# Nanobody mutations against a HicB family antitoxin

The target is a type II toxin-antitoxin system HicB family antitoxin.

Target sequence: MKKYKIYFRINEYLMINNYEEIKGDLDSRVIAGKDEDDAISKLRKSLERYMKGTETRTYDLEIGSVEER

Starting nanobody, numbered sequentially along the chain: QVQLQESGGGLVQAGGSLRLSCAASGHTARIYAMGWFRQAPGKEREFVGAILRGSGITSYADSVKDRFTISRDNAKNTVYLEMNNLKPEDTAVYYCAAADGFASSFSSPGEYDYWGQGTQVTVSS

Structure prediction before any mutation:
Amino acid sequence: MKKYKIYFRINEYLMINNYEEIKGDLDSRVIAGKDEDDAISKLRKSLERYMKGTETRTYDLEIGSVEER
Amino acid sequence: QVQLQESGGGLVQAGGSLRLSCAASGHTARIYAMGWFRQAPGKEREFVGAILRGSGITSYADSVKDRFTISRDNAKNTVYLEMNNLKPEDTAVYYCAAADGFASSFSSPGEYDYWGQGTQVTVSS
Repeated sequence: MKKYKIYFRINEYLMINNYEEIKGDLDSRVIAGKDEDDAISKLRKSLERYMKGTETRTYDLEIGSVEER
Repeated sequence: QVQLQESGGGLVQAGGSLRLSCAASGHTARIYAMGWFRQAPGKEREFVGAILRGSGITSYADSVKDRFTISRDNAKNTVYLEMNNLKPEDTAVYYCAAADGFASSFSSPGEYDYWGQGTQVTVSS
């Protein structure tokens, strides 16, 4: 297992007024994985609770840079 | 290192239905969106529709709206194109595409990083 610092944004879409896009703030987490793809997959699972949509809000995870630690 | 494989193409009578599949394999964790394009002989590649991975937001070209539906199965890394009420002008090679970056619109081929080999759809009268 290797450690990866993954930079990401959680982008929000408001479905009330013709799809407003709100770019999320840059965030990061260190995740252990077999490779970069595995670490990103684990990050996605850990964020599912924070990306749970409503009738008017949905989310997408934007993956940025990844640094091996 | 994403590989996309389309399937489900074939010959169908006008008014009929067909369901295409696109399976993604390899390093798929970065994929942000998947799209469908088509190209008839002698024509430019045309946007059909797209779906965002997380939100599931879909968009469609006007020519296929209300006839075509895109859905996803994230557990299988697979996107579907359900085509109903097919017309001879829908005849084309259909391509699946995937994007690993954010974009304000996914209707342009330039927004996509990975492409499948295509599957032929032929609609006869």

All structures and outcomes here come from computed predictions, not from measurements.

## Step 1: T to Y at position 28, R to F at position 30

This CDR1 variant shows far poorer predicted binding than the starting design, the initial reference. Originally, the binder's T28 backbone hydrogen-bonds to target D37, and its R30 forms a salt bridge with target E36. The variant cannot be placed reliably, so neither mutation can be singled out.

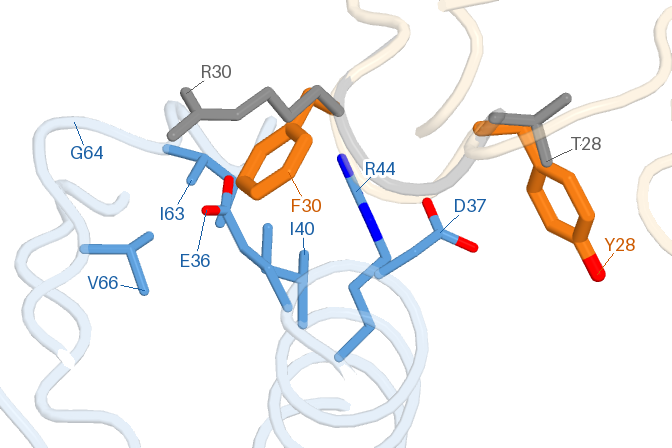
Mutations at positions 28 and 30, overlaid on the earlier pose near target E36 and D37, with old side chains gray, new ones orange and target residues blue. Only one of the repeated predictions is pictured each time, with dashes for its possible hydrogen bonds; the text goes by what most predictions agree on, which may be fewer bonds.

## Step 2: H to K at position 27, G to S at position 54

Binding is predicted to improve on the reference. In CDR1, K27 still packs against target D37 and adds a salt bridge to target D35. In CDR2, S54 keeps glycine's backbone hydrogen bond to target D60 and now also packs against it. Either mutation could help, and both enter the reference.

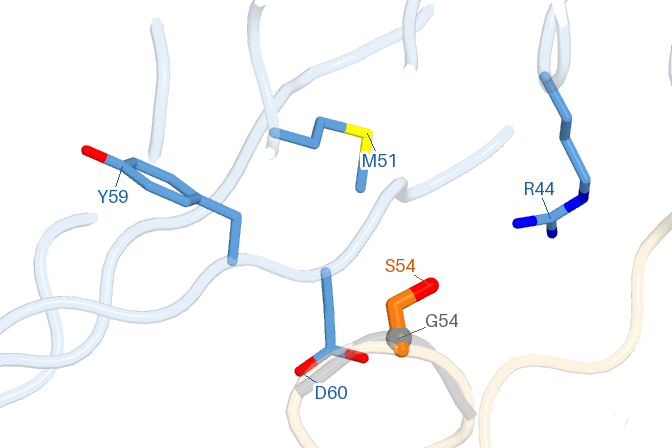
G to S at position 54, near target R44 and D60.

## Step 3: I to L at position 57

The predicted outcome against the reference is a large loss. In CDR2, leucine keeps isoleucine's packing on target Y13, M15 and T58 and adds Y19, so the contacts do not explain the drop. The reference retains I57.

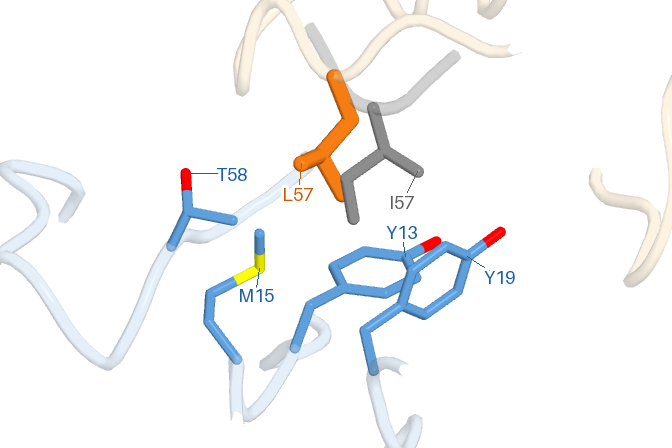
I to L at position 57, with target Y13, M15, Y19 and T58.

## Step 4: R to K at position 30

Relative to the reference, lysine makes the nanobody a poorer predicted binder. Like arginine, it pairs with target E36, packs on I63 and hydrogen-bonds to the G64 backbone, and it adds packing on I40. Elsewhere, binder K27 loses target D37 and binder I57 loses target M15. Positive charge alone seems insufficient, and R30 stays.

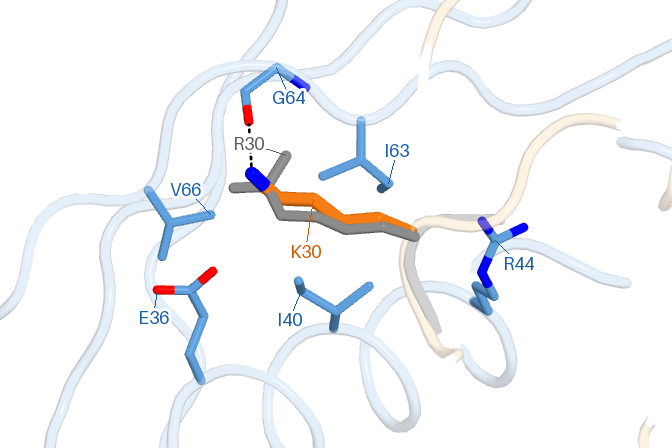
R to K at position 30, with target E36, I40, I63 and G64.

## Step 5: S to Y at position 54

The Y54 variant shows much weaker predicted binding than the reference and is discarded. Serine sits against target D60, whereas tyrosine yields no dependable pose. The ring may be too large for a site that accommodates glycine and serine.

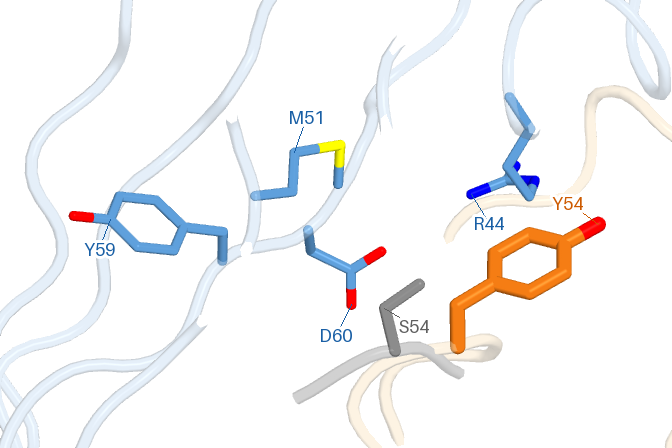
S to Y at position 54, near target R44, M51, Y59 and D60.

## Step 6: A to L at position 29, I to L at position 57

Predicted binding falls far below the reference, and neither mutation is kept. Binder A29 packs on target D37 and I40, with backbone hydrogen bonds to target D37 and R44. Leucine might crowd this spot, but the variant's pose is uncertain, and L57 alone already fares badly on this reference.

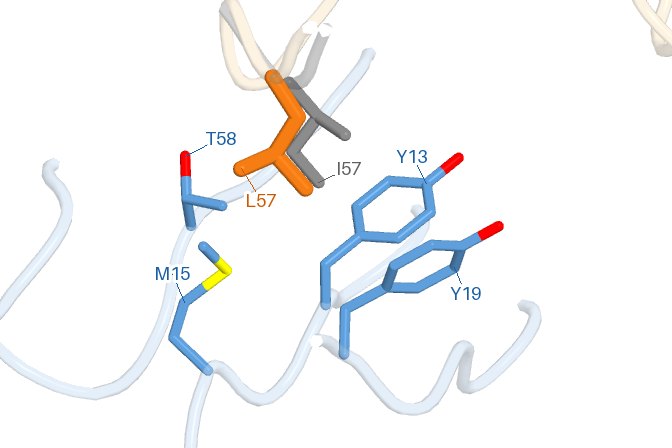
I to L at position 57, overlaid on the earlier pose near target Y13, M15 and Y19.

## Step 7: S to G at position 55, I to V at position 57

For this CDR2 pair, the computed outcome against the reference is a heavy loss. Binder S55 pairs its backbone with that of target Y59 and hydrogen-bonds to target D60 through both backbone and hydroxyl, while glycine holds no lasting contact. The shorter V57 touches target Y13 and Y19 but gives up M15 and T58. Both mutations may contribute, and both are dropped.

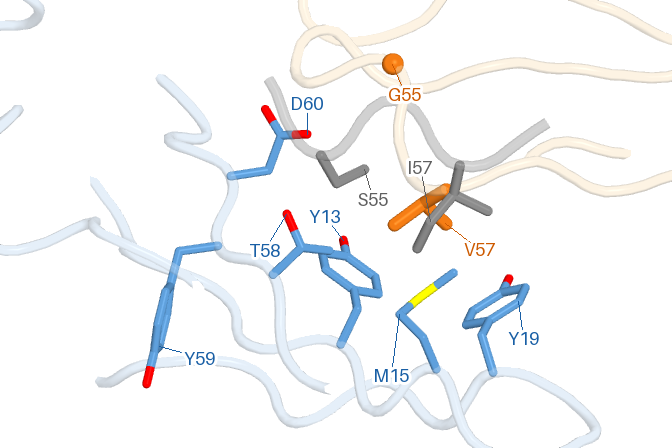
S to G at position 55 and I to V at position 57, along target T58, Y59 and D60.

## Step 8: A to K at position 29

Compared with the reference, lysine makes the nanobody a far poorer predicted binder, with no trustworthy pose. Alanine lies close against the target helix at D37 and I40, where a long chain probably lacks room and may be repelled by target R44. The reference keeps A29.

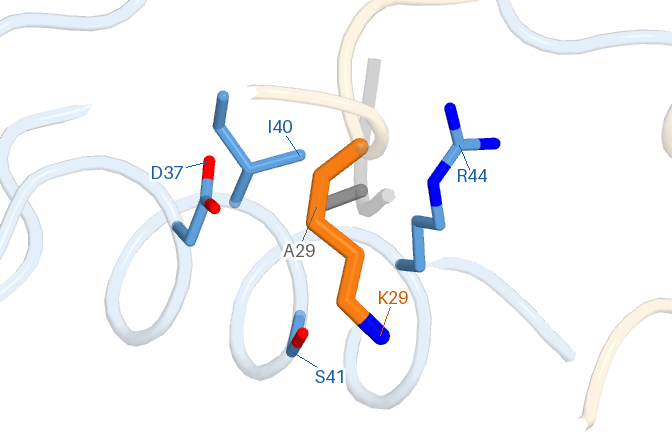
A to K at position 29, beside target D37, I40, S41 and R44.

## Step 9: Y to M at position 32, S to R at position 55

The variant shows far worse predicted binding than the reference and is set aside. In CDR1, Y32 hydrogen-bonds to target N11 and Y13 and packs across D60, L61 and E62. Methionine lacks its ring and hydroxyl, while arginine puts bulk where binder S55 meets the target strand. No convincing pose emerges to separate these effects.

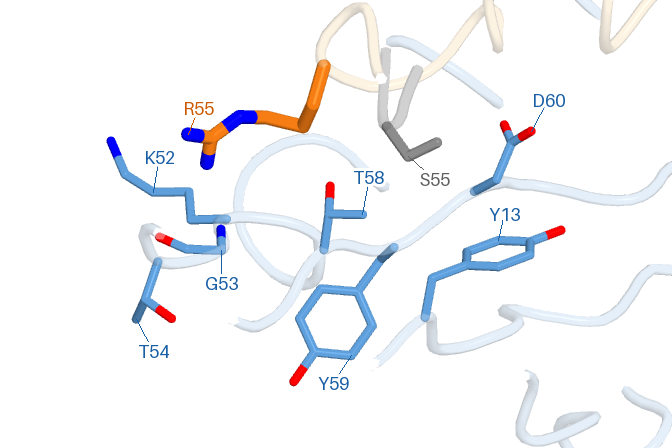
S to R at position 55, near target T58, Y59 and D60.

## Step 10: F to Y at position 102, F to W at position 106

This CDR3 pair is predicted to strengthen binding over the reference. Y102 preserves phenylalanine's packing on target E21 and E62 and adds a hydrogen bond to E21, a natural partner for a hydroxyl. Neither residue at binder position 106 makes a persistent contact. The new bond is a plausible but unisolated cause, and both mutations carry forward.

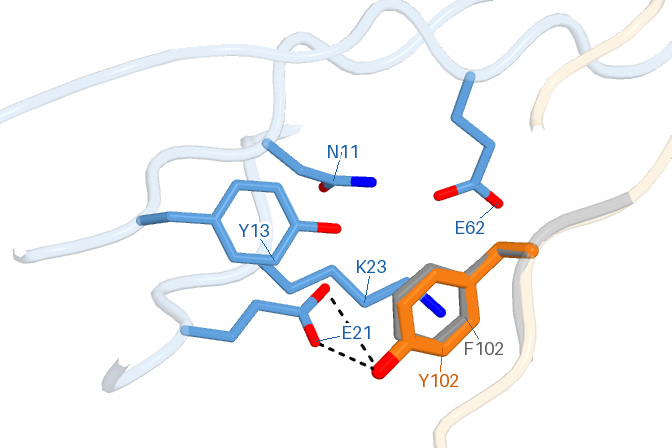
F to Y at position 102, with target E21 and E62.

## Step 11: R to E at position 53

The predicted result against the reference is a large loss. In CDR2, R53 packs on target R44 despite their like charges, whereas glutamate only grazes target R44 and D60. New hydrogen bonds appear elsewhere, but binder S55 loses its backbone pairing with target Y59. Arginine's packing may outweigh the repulsion, and R53 remains.

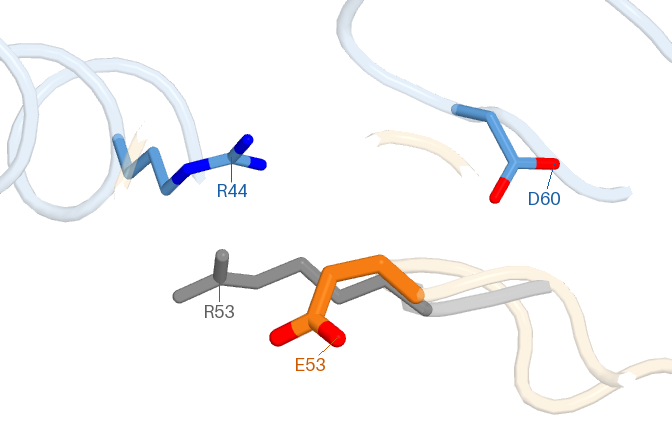
R to E at position 53, near target R44 and D60.

## Step 12: Y to I at position 32

Relative to the reference, isoleucine makes the nanobody a much poorer predicted binder. It loses tyrosine's hydrogen bonds and broad packing, merely brushing target R44 and L61. Binder S55 also unpairs from target Y59, suggesting that Y32 supports neighboring contacts. The mutation is discarded.

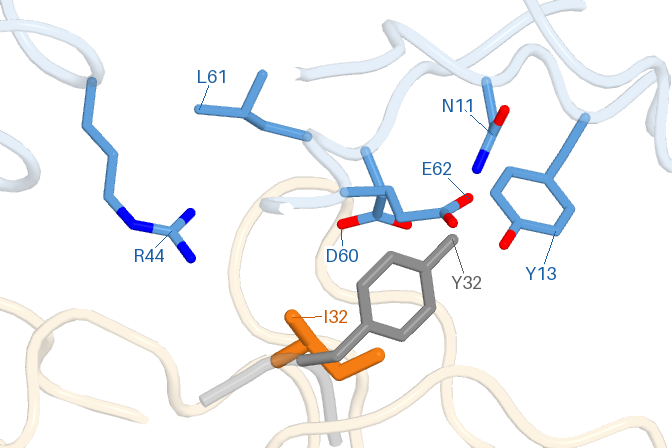
Y to I at position 32, with target N11, Y13, D60, L61 and E62.

## Step 13: R to F at position 30

The F30 variant shows far lower predicted binding than the reference and is not retained. The ring packs on target I40, I63 and V66 but cannot reproduce arginine's salt bridge to E36 or hydrogen bond to the G64 backbone. Although binder K27 picks up target E36, hydrophobic packing appears a poor substitute for arginine's polar tip.

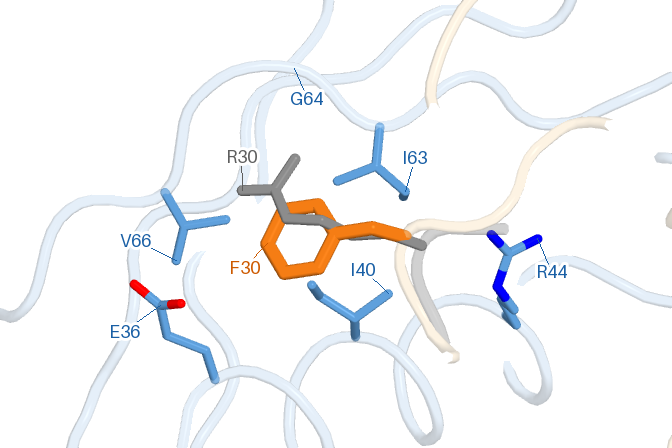
R to F at position 30, among target E36, I40, I63, G64 and V66.

## Step 14: L to I at position 52, R to L at position 53

Binding is predicted to weaken sharply from the reference. In CDR2, I52 keeps leucine's packing on target D60 but loses Y13, and L53 abandons target R44. Nearby hydrogen bonds rearrange, with binder Y32 losing target N11. Either mutation could be responsible, and neither is kept.

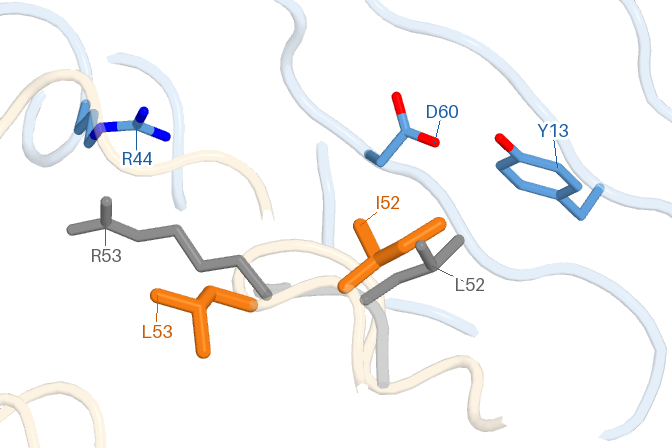
L to I at position 52 and R to L at position 53, near target Y13, R44 and D60.

## Step 15: I to L at position 57

The predicted outcome against the current reference is a gain, and L57 is adopted. Leucine keeps target Y13 and Y19 and trades T58 for M15. Binder R30 loses its salt bridge to target E36, but both it and binder G101 gain hydrogen bonds to the target I63 backbone, and the binder's R53 backbone bonds to target D60. Since step 3, the reference has changed only by Y102 and W106, so leucine's effect may depend on CDR3.

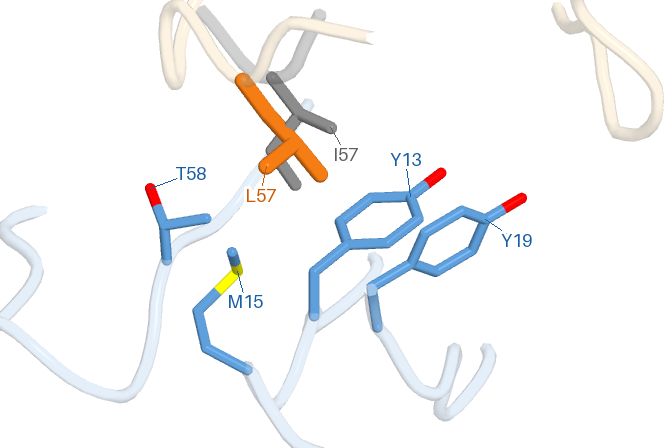
I to L at position 57, beside target Y13, M15, Y19 and T58.

## Step 16: Y to I at position 32, L to M at position 57

Relative to the reference, these mutations make the nanobody a far poorer predicted binder, and both are dropped. M57 retains leucine's contacts and adds target T58. I32 loses tyrosine's hydrogen bonds and makes only glancing contacts, while binder S55 again unpairs from target Y59. The resemblance to step 12 points to I32, though M57 is not tested alone.

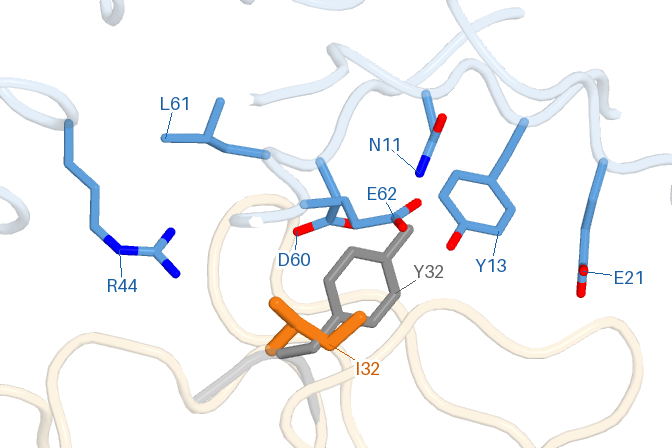
Y to I at position 32, among target N11, Y13, D60, L61 and E62.

## The final design

The best design comes from step 15 and carries K27, S54, L57, Y102 and W106. Its interface is confidently modelled, and its predicted binding far exceeds that of the start.

Final sequence: QVQLQESGGGLVQAGGSLRLSCAASGKTARIYAMGWFRQAPGKEREFVGAILRSSGLTSYADSVKDRFTISRDNAKNTVYLEMNNLKPEDTAVYYCAAADGYASSWSSPGEYDYWGQGTQVTVSS

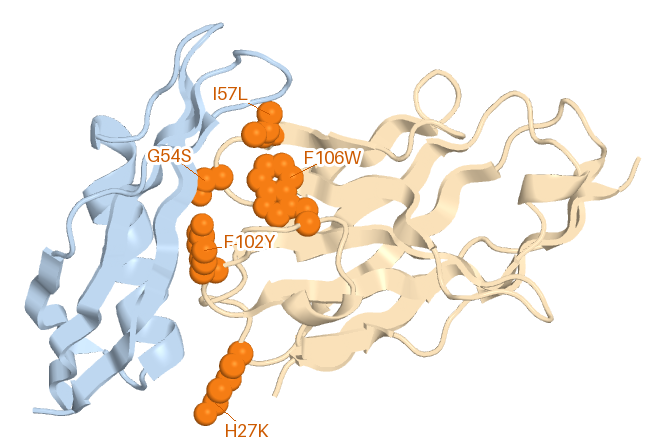
The final complex, with the target pale blue, the binder pale orange and side chains that differ from the start as orange spheres.

## What the predictions favor

Along the target helix, the predictions favor a small alanine at binder position 29 and arginine at 30, whose long chain packs on target I40 and I63 while its tip bonds to the target backbone. Arginine is also preferred at binder position 53, despite neighboring target R44.

On the target strands, they favor tyrosine at binder position 32, combining ring packing with hydrogen bonds, and small serines at 54 and 55 beside target D60. Binder L52, L57 and W106 pack around target Y13, with leucine preferred at 57 only alongside the mutated CDR3. Binder Y102 offers a hydroxyl to target E21 and K27 rests on target D37, though each is tested only with a second mutation.

The predictions disfavor lysine at binder position 29, lysine or phenylalanine at 30, isoleucine at 32, glutamate at 53 and tyrosine at 54. Variants that break the backbone pairing between binder S55 and target Y59 also fare consistently badly.